Biochemist: The target is an Fe-S oxidoreductase: MKRMLFDSPVSRLGYLYANLVGLVWGSIWSTGRVQRRNGLWIFTGMPNWTFGRGGSCVGGCYLTGTNVSDDVLEHEAVHKRQWQRYGMLFPLFYLAAGTNPLKNRFEIEAGLEKGGYIRPARRGRQ

The starting nanobody, numbered sequentially, is: QVQLVESGGGSVQAGGSLRLSCAASGSTHTIAVMGWFRQAPGKEREGVAALDTDFLFTYYANSVKGRFTVSLDNAKNTVYLQMNSLKPEDTALYYCAASKYDDGSYLSEKLYDYWGQGTQVTVSA

The two are predicted to dock like this:
Amino acid sequence: MKRMLFDSPVSRLGYLYANLVGLVWGSIWSTGRVQRRNGLWIFTGMPNWTFGRGGSCVGGCYLTGTNVSDDVLEHEAVHKRQWQRYGMLFPLFYLAAGTNPLKNRFEIEAGLEKGGYIRPARRGRQ
Amino acid sequence: QVQLVESGGGSVQAGGSLRLSCAASGSTHTIAVMGWFRQAPGKEREGVAALDTDFLFTYYANSVKGRFTVSLDNAKNTVYLQMNSLKPEDTALYYCAASKYDDGSYLSEKLYDYWGQGTQVTVSA
């Protein structure tokens, strides 16, 4: 069962569907250029109501206003990997892991410092 | 930082097959493109095959189309180069490469930021 649902053709199809959703949503609302960086399709200049907190990762698409530092993109690339592994089950697992990002295992895996949830120990990078 | 380690090189007779592997470690989630390059003695390094990590589209040099296949195991962060119908002119040091950026120049060295040390492939007549 787990091999059929995780890191599988099924989860890959879910990831690709999430890519479609992100590409459509980003294309409708983005005022910036679409670019491919750090393994992500990046949409900037999005209205604040179209994404959560500092930005949203939907599949391999990162939707944000201006929040594109290298640390944030590295953090969001881990969310892309989570989408690839879990497919469309990822939003359910994310919700089940809780609403506090400091205790959510998916946010911890992506790096709380890089995601901007805690202050970085070494300033010199974004 | 991304580290790349190639394996699978060796000697084989013409017409034979080899499969090269390239294991990626470190910040592998930031990789947009992976590719294979080769350098024969006395020649410039040339692109052989590449793929994007998002949609897994593949790109090949004309000299290897139909004989070589590049693939990615995303769970293992490993890219493979299956080389079939090998010829003596395929003899070279084969390198794995990766980039955080995708500007469409998949067989150009300039796209790639990270490189492995290479694995030797020798094809005897």
């Amino acid at each position: 069962m787990k091999r059929m649902l995780f890191d599988s053709p099924v989860s890959r199809l879910g990831y690709l569907y999430a890519n479609l959703v992100g590409l459509v949503w980003g294309s409708i609302w983005s005022t910036g250029r679409v670019q491919r960086r750090n393994g992500l399709w990046i949409f900037t200049g999005m209205p604040n109501w179209t994404f959560g907190r500092g930005g949203s990762c939907v599949g391999g698409c990162y939707l944000t206003g201006t929040n594109v530092s290298d640390d944030v993109l590295e953090h969001e690339a881990v969310h892309k990997r989570q989408w690839q592994r879990y497919g469309m089950l990822f939003p359910l697992f994310y919700l089940a892991a809780g609403t506090n990002p400091l205790k959510n295992r998916f946010e911890i895996e992506a790096g709380l410092e890089k995601g901007g949830y805690i202050r970085p120990a070494r300033r010199g990078r974004q | 930082q991304v580290q790349l380690v190639e394996s699978g090189g060796g000697s084989v007779q013409a017409g034979g097959s080899l499969r090269l592997s390239c294991a990626a470690s470190g910040s592998t989630h930031t990789i947009a493109v992976m590719g294979w390059f080769r350098q024969a003695p006395g020649k410039e390094r040339e692109g052989v095959a590449a793929l994007d990590t998002d949609f897994l589209f593949t790109y090949y040099a004309n000299s290897v189309k139909g004989r070589f296949t590049v693939s990615l195991d995303n769970a293992k962060n490993t890219v493979y180069l299956q080389m079939n119908s090998l010829k003596p002119e395929d003899t070279a040091l084969y390198y794995c490469a990766a980039s955080k950026y995708d500007d469409g120049s998949y067989l150009s060295e300039k796209l790639y930021d990270y490189w492995g040390q290479g694995t030797q492939v020798t094809v005897s007549a």

Structural biologist: All structures and binding changes here are computed predictions, not laboratory measurements.

Biochemist: Does binding survive the nanobody replacements A32S and K100R intact?

Structural biologist: No, it is predicted to weaken. In the starting binder, our baseline, Ala32 in CDR1 rests against target Arg36, and Lys100 in CDR3 makes a backbone-to-backbone hydrogen bond with target Asn38. The variant has no reliable pose to explain the loss.

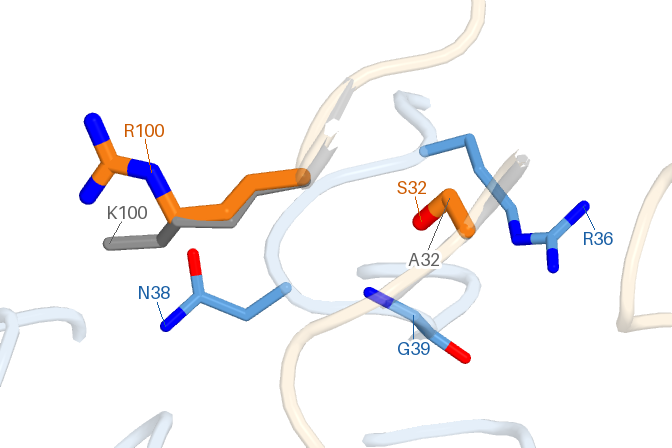
A32S and K100R overlaid on the baseline pose near target Arg36, Asn38 and Gly39, with old side chains gray, new ones orange and target residues blue. These views use one predicted model apiece and draw its polar contacts as dashes; the discussion ignores those that don't recur across predictions.

Biochemist: What is the expected outcome of T30N, A32P and L56T?

Structural biologist: Probably much weaker binding, with no dependable pose. Binder Thr30 normally pairs backbones with target Gly39, while Leu56 in CDR2 grazes target Arg12. Proline might distort CDR1, but its effect isn't isolated.

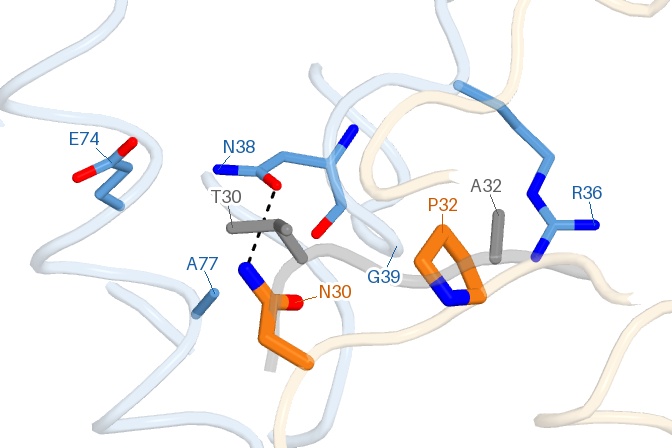
T30N and A32P near target Arg36, Asn38 and Gly39.

Biochemist: Do S27A, D52N and Y101F improve affinity?

Structural biologist: No, predicted affinity drops sharply. Binder Ser27 and Asp52 only brush target Glu74 and Arg36, respectively, and binder Tyr101 lies against target Arg37. Losing a negative charge near arginine may hurt, though the new contacts are uncertain.

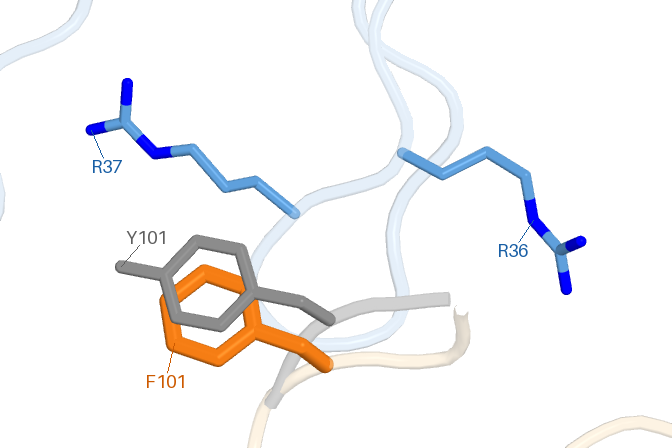
Y101F beside target Arg36 and Arg37.

Biochemist: Does binding survive D52G, T53A and Y101T?

Structural biologist: No, modelled binding weakens greatly. All three side chains shrink, possibly withdrawing support from target Arg36 and Arg37, but the variant cannot be placed reliably.

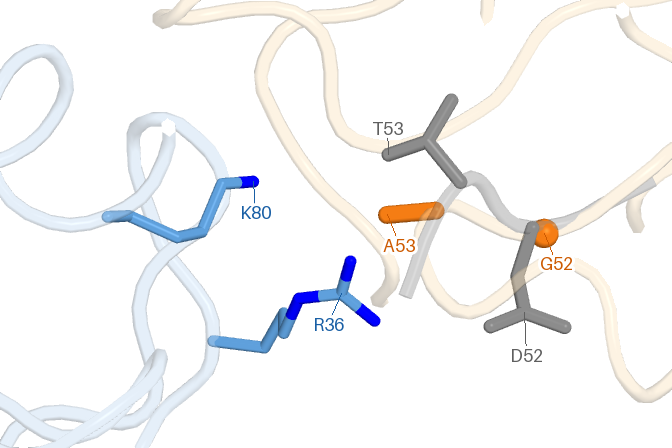
D52G and T53A overlaid on the baseline pose near target Arg36 and Lys80.

Biochemist: What should we expect from S27V, A32L and D54Y?

Structural biologist: Probably greatly diminished binding. Baseline Asp54 in CDR2 hydrogen-bonds to target Tyr15 and Trp41. A bulky ring may not fit there, although no trustworthy pose shows this.

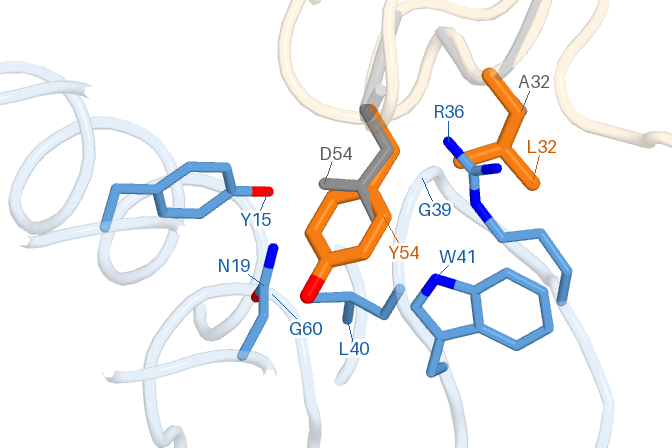
D54Y and A32L overlaid on the baseline pose near target Tyr15, Arg36 and Trp41.

Biochemist: Tell me whether L56G, K100R and Y101D improve affinity.

Structural biologist: Yes, predicted affinity improves greatly, making this the baseline. Binder Arg100 pairs backbones with target Gly39 as well as Asn38, and adds another hydrogen bond to Asn38. Binder Asp101 keeps tyrosine's contact with target Arg37, whose charge it complements, and bonds to Asn38's backbone. Binder Gly56 has no steady contact, while Asp52 gains a salt bridge to target Arg36. Closer pairing with this stretch plausibly helps, but no single replacement can take the credit.

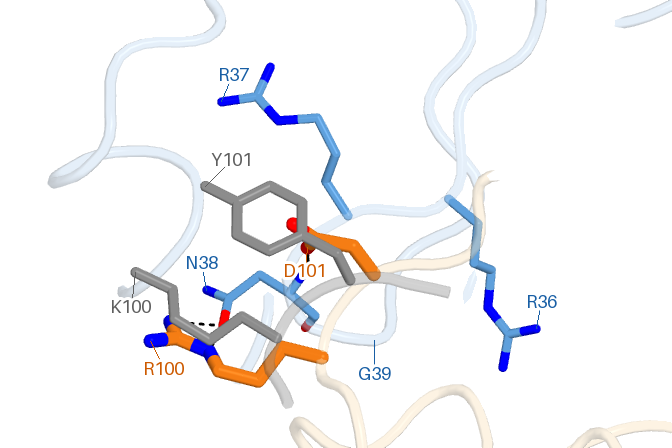
K100R and Y101D along target Arg36 through Gly39.

Biochemist: Does binding survive A32S and D102S intact?

Structural biologist: No, it is predicted to weaken greatly. Binder Ser32 adds hydrogen bonds to target Arg36 and Gly39, and binder Ser102 keeps aspartate's backbone pairing with Arg36. However, binder Asp54 and Arg100 each lose a hydrogen bond, to target Asn19 and Asn38 respectively, which may outweigh the gains.

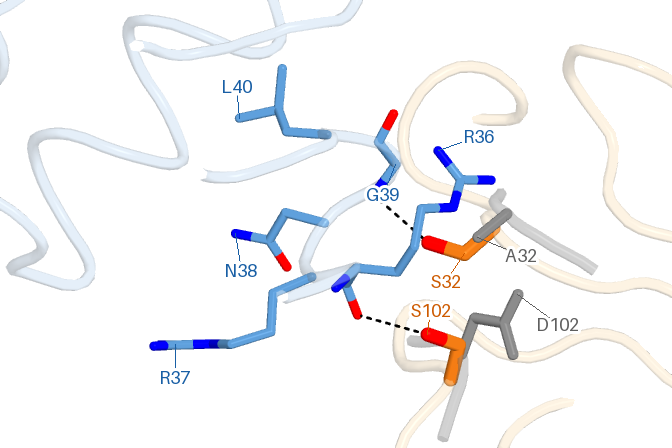
A32S and D102S along target Arg36 through Leu40.

Biochemist: What is the expected outcome of A32S, F57P and L111N?

Structural biologist: Probably improved binding, and all three join the baseline. Binder Ser32 again bonds to target Arg36 and Gly39, this time retaining alanine's packing against Arg36. Binder positions 57 and 111 make no lasting contact before or after. Since A32S also appears in losing variants, its companions may matter, perhaps through loop shape.

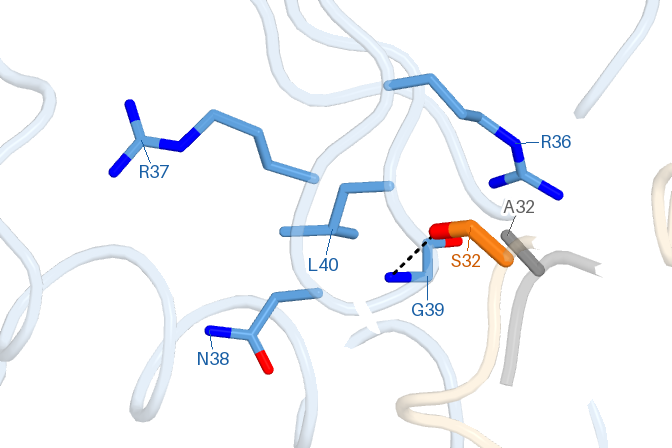
A32S beside target Arg36 through Leu40.

Biochemist: Do S32A and D101Y improve affinity?

Structural biologist: No, computed affinity falls steeply, leaving the pose uncertain. These reversions remove side chains that bond to the target backbone at Gly39 and Asn38, suggesting that one or both bonds matter.

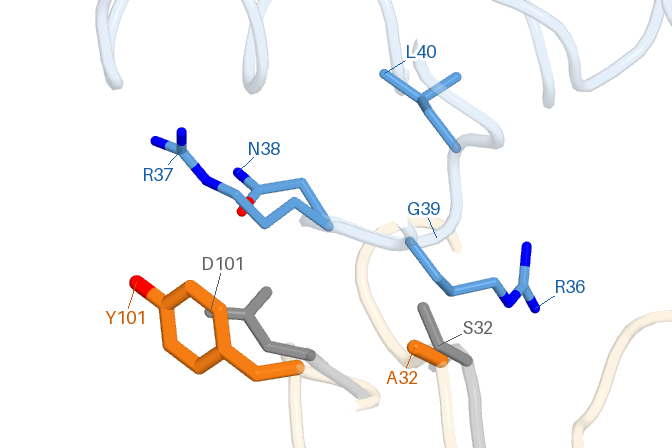
S32A and D101Y along target Arg36 through Leu40.

Biochemist: Does binding withstand T53S and D54T?

Structural biologist: No, the prediction is much weaker. Binder position 53 loses its hydrogen bond to target Arg36. Binder Asp54, which in this baseline bonds to target Tyr15 and forms a salt bridge with Lys80, gives way to a threonine contacting target Gly39, Trp41 and Gly60. These contacts apparently cannot compensate.

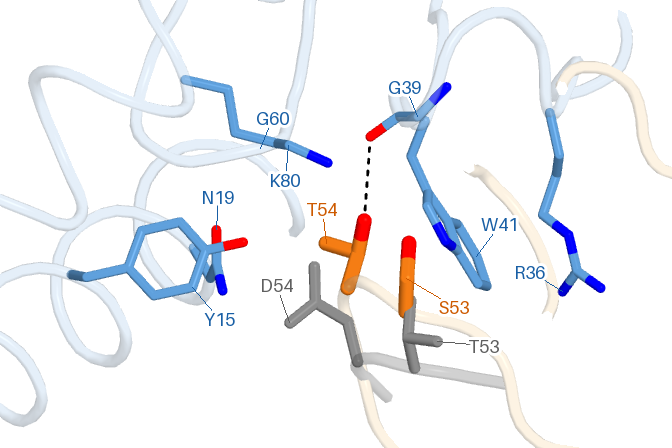
T53S and D54T near target Tyr15, Arg36, Trp41 and Lys80.

Biochemist: What is expected of T53S, F55Y and G56S?

Structural biologist: Probably a large loss of binding. Binder Ser53 keeps the bond to target Arg36 here, and binder Ser56 has no stable contact. Binder Phe55 sits against target Asn19 and Leu23, whereas tyrosine merely grazes target Leu16. Its hydroxyl may suit this partly greasy helix poorly.

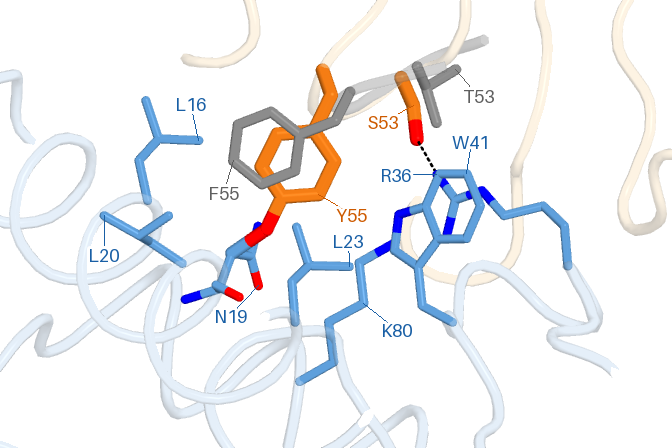
F55Y and T53S near target Leu16, Asn19, Leu23 and Arg36.

Biochemist: Tell me whether D54E and G56V improve affinity.

Structural biologist: No, predicted affinity drops. Binder Glu54 keeps the links to target Tyr15 and Lys80 and adds a bond to Asn19, but binder Phe55 loses its contact with that asparagine. Binder Val56 touches nothing consistently. The contacts don't clearly explain the decline.

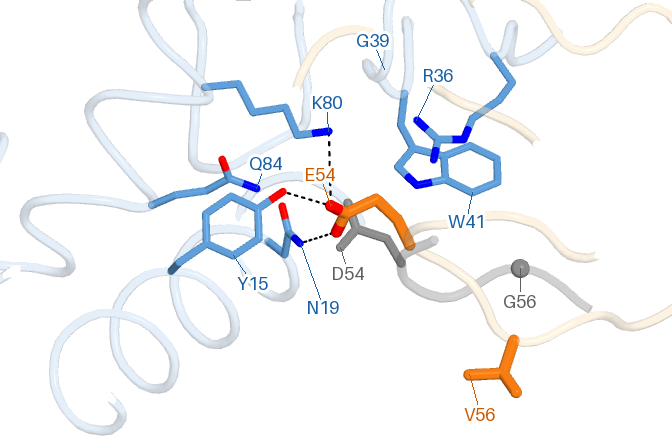
D54E and G56V near target Tyr15, Asn19 and Lys80.

Biochemist: Does binding survive S32Q, F55Y and R100K?

Structural biologist: No, modelled binding weakens severely, without a reliable pose. Glutamine may be too long for serine's place beside target Arg36 and Gly39, but the other replacements also alter contacting residues.

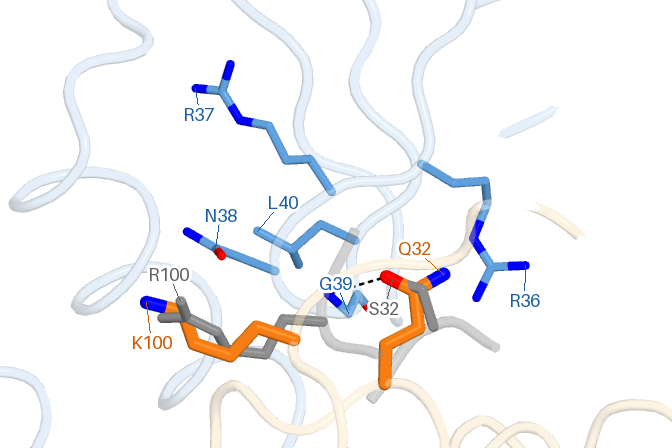
S32Q and R100K along target Arg36 through Leu40.

Biochemist: What is the likely outcome of S32R, D54Y and R100T?

Structural biologist: Much poorer binding is expected. The new contacts are unknown, but tyrosine cannot keep the salt bridge to target Lys80, and binder Arg32 would bring bulk and like charge toward target Arg36.

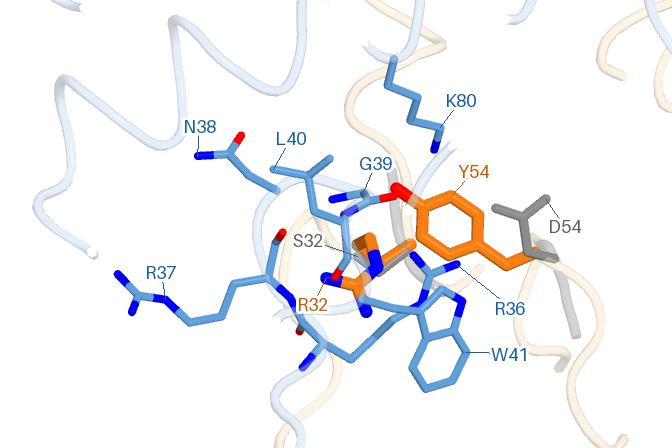
D54Y and S32R overlaid on the baseline pose near target Arg36, Trp41 and Lys80.

Biochemist: Do I31L and D101N improve affinity?

Structural biologist: No, predicted affinity is about steady, so the baseline stays. Binder position 31 remains peripheral. Binder Asn101, like aspartate, lies against target Arg37 and bonds to Asn38's backbone, suggesting that hydrogen bonding matters more than charge here.

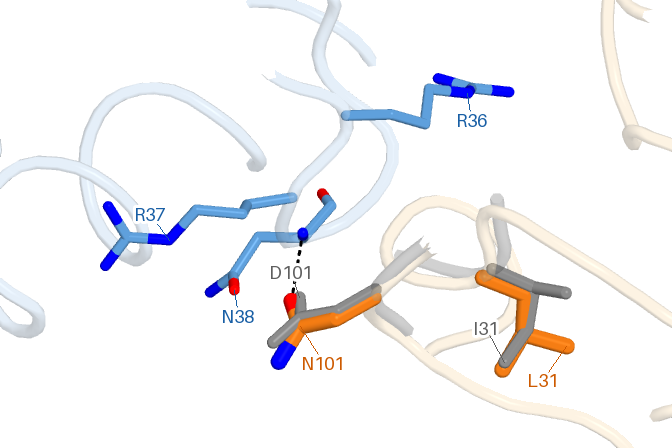
D101N and I31L with target Arg36, Arg37 and Asn38.

Biochemist: Does binding survive H29Y and D102S intact?

Structural biologist: Yes, and it is predicted to improve, so both enter the baseline. Binder Tyr29 preserves histidine's packing against target Ala77 and Arg81 and its backbone bond to Lys80. Binder Ser102 retains the pairing with target Arg36, and binder Thr30 gains contact with target Asn38. The larger ring may cover the helix better, though neither replacement is tested alone.

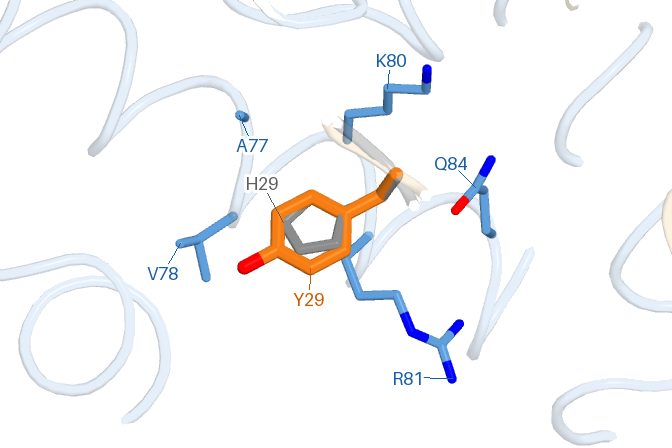
H29Y beside target Ala77, Lys80 and Arg81.

Biochemist: What should we expect from I31S and D54V?

Structural biologist: Probably diminished binding. Binder position 31 still only skims the target. Binder Val54 settles against target Leu40, Trp41 and Gly60 but gives up aspartate's bonds to Tyr15 and Lys80, seemingly a poor trade.

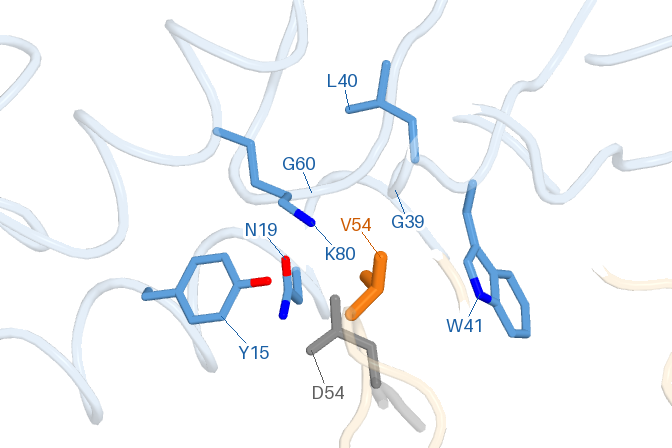
D54V among target Tyr15, Leu40, Trp41, Gly60 and Lys80.

Biochemist: Do S32N, D54Y and D101E improve affinity?

Structural biologist: No, computed affinity drops sharply, and no convincing pose emerges. Enlarging all three residues may disrupt their hydrogen bonds to target Gly39, Tyr15 and Asn38.

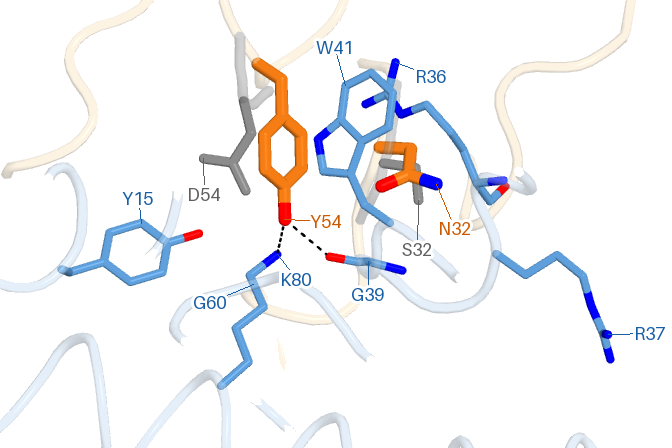
D54Y and S32N near target Tyr15, Arg36, Gly39 and Lys80.

Biochemist: Which design is best overall?

Structural biologist: The one carrying H29Y, A32S, L56G, F57P, K100R, Y101D, D102S and L111N. It has a confidently modelled interface and far better predicted binding than the start: QVQLVESGGGSVQAGGSLRLSCAASGSTYTISVMGWFRQAPGKEREGVAALDTDFGPTYYANSVKGRFTVSLDNAKNTVYLQMNSLKPEDTALYYCAASRDSDGSYLSEKNYDYWGQGTQVTVSA

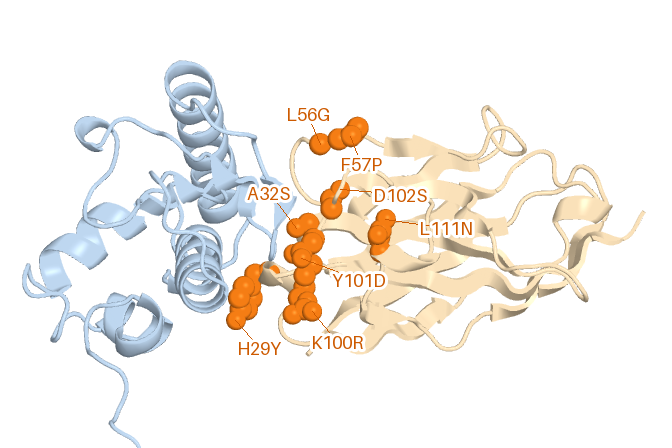
The final complex, with the target pale blue, the binder pale orange and changed side chains as orange spheres.

Biochemist: What does this target want from a binder?

Structural biologist: The predictions favor hydrogen bonding along target Arg36 through Gly39. Binder Thr30, Arg100 and Ser102 pair with that backbone, supported by a small serine at 32 and aspartate or asparagine at 101, while binder Asp52 and Thr53 hold target Arg36.

On the target's helices, they favor a short acid at binder position 54 for Tyr15 and Lys80, phenylalanine at 55 against Asn19 and Leu23, and an aromatic ring at 29 against Ala77 and Arg81.

They disfavor bulk at binder position 32, tyrosine at 55, and replacing Asp52, Thr53 or Asp54. Because every variant combines replacements, these preferences are inferences and may depend on context: A32S and D102S each appear in both gains and losses.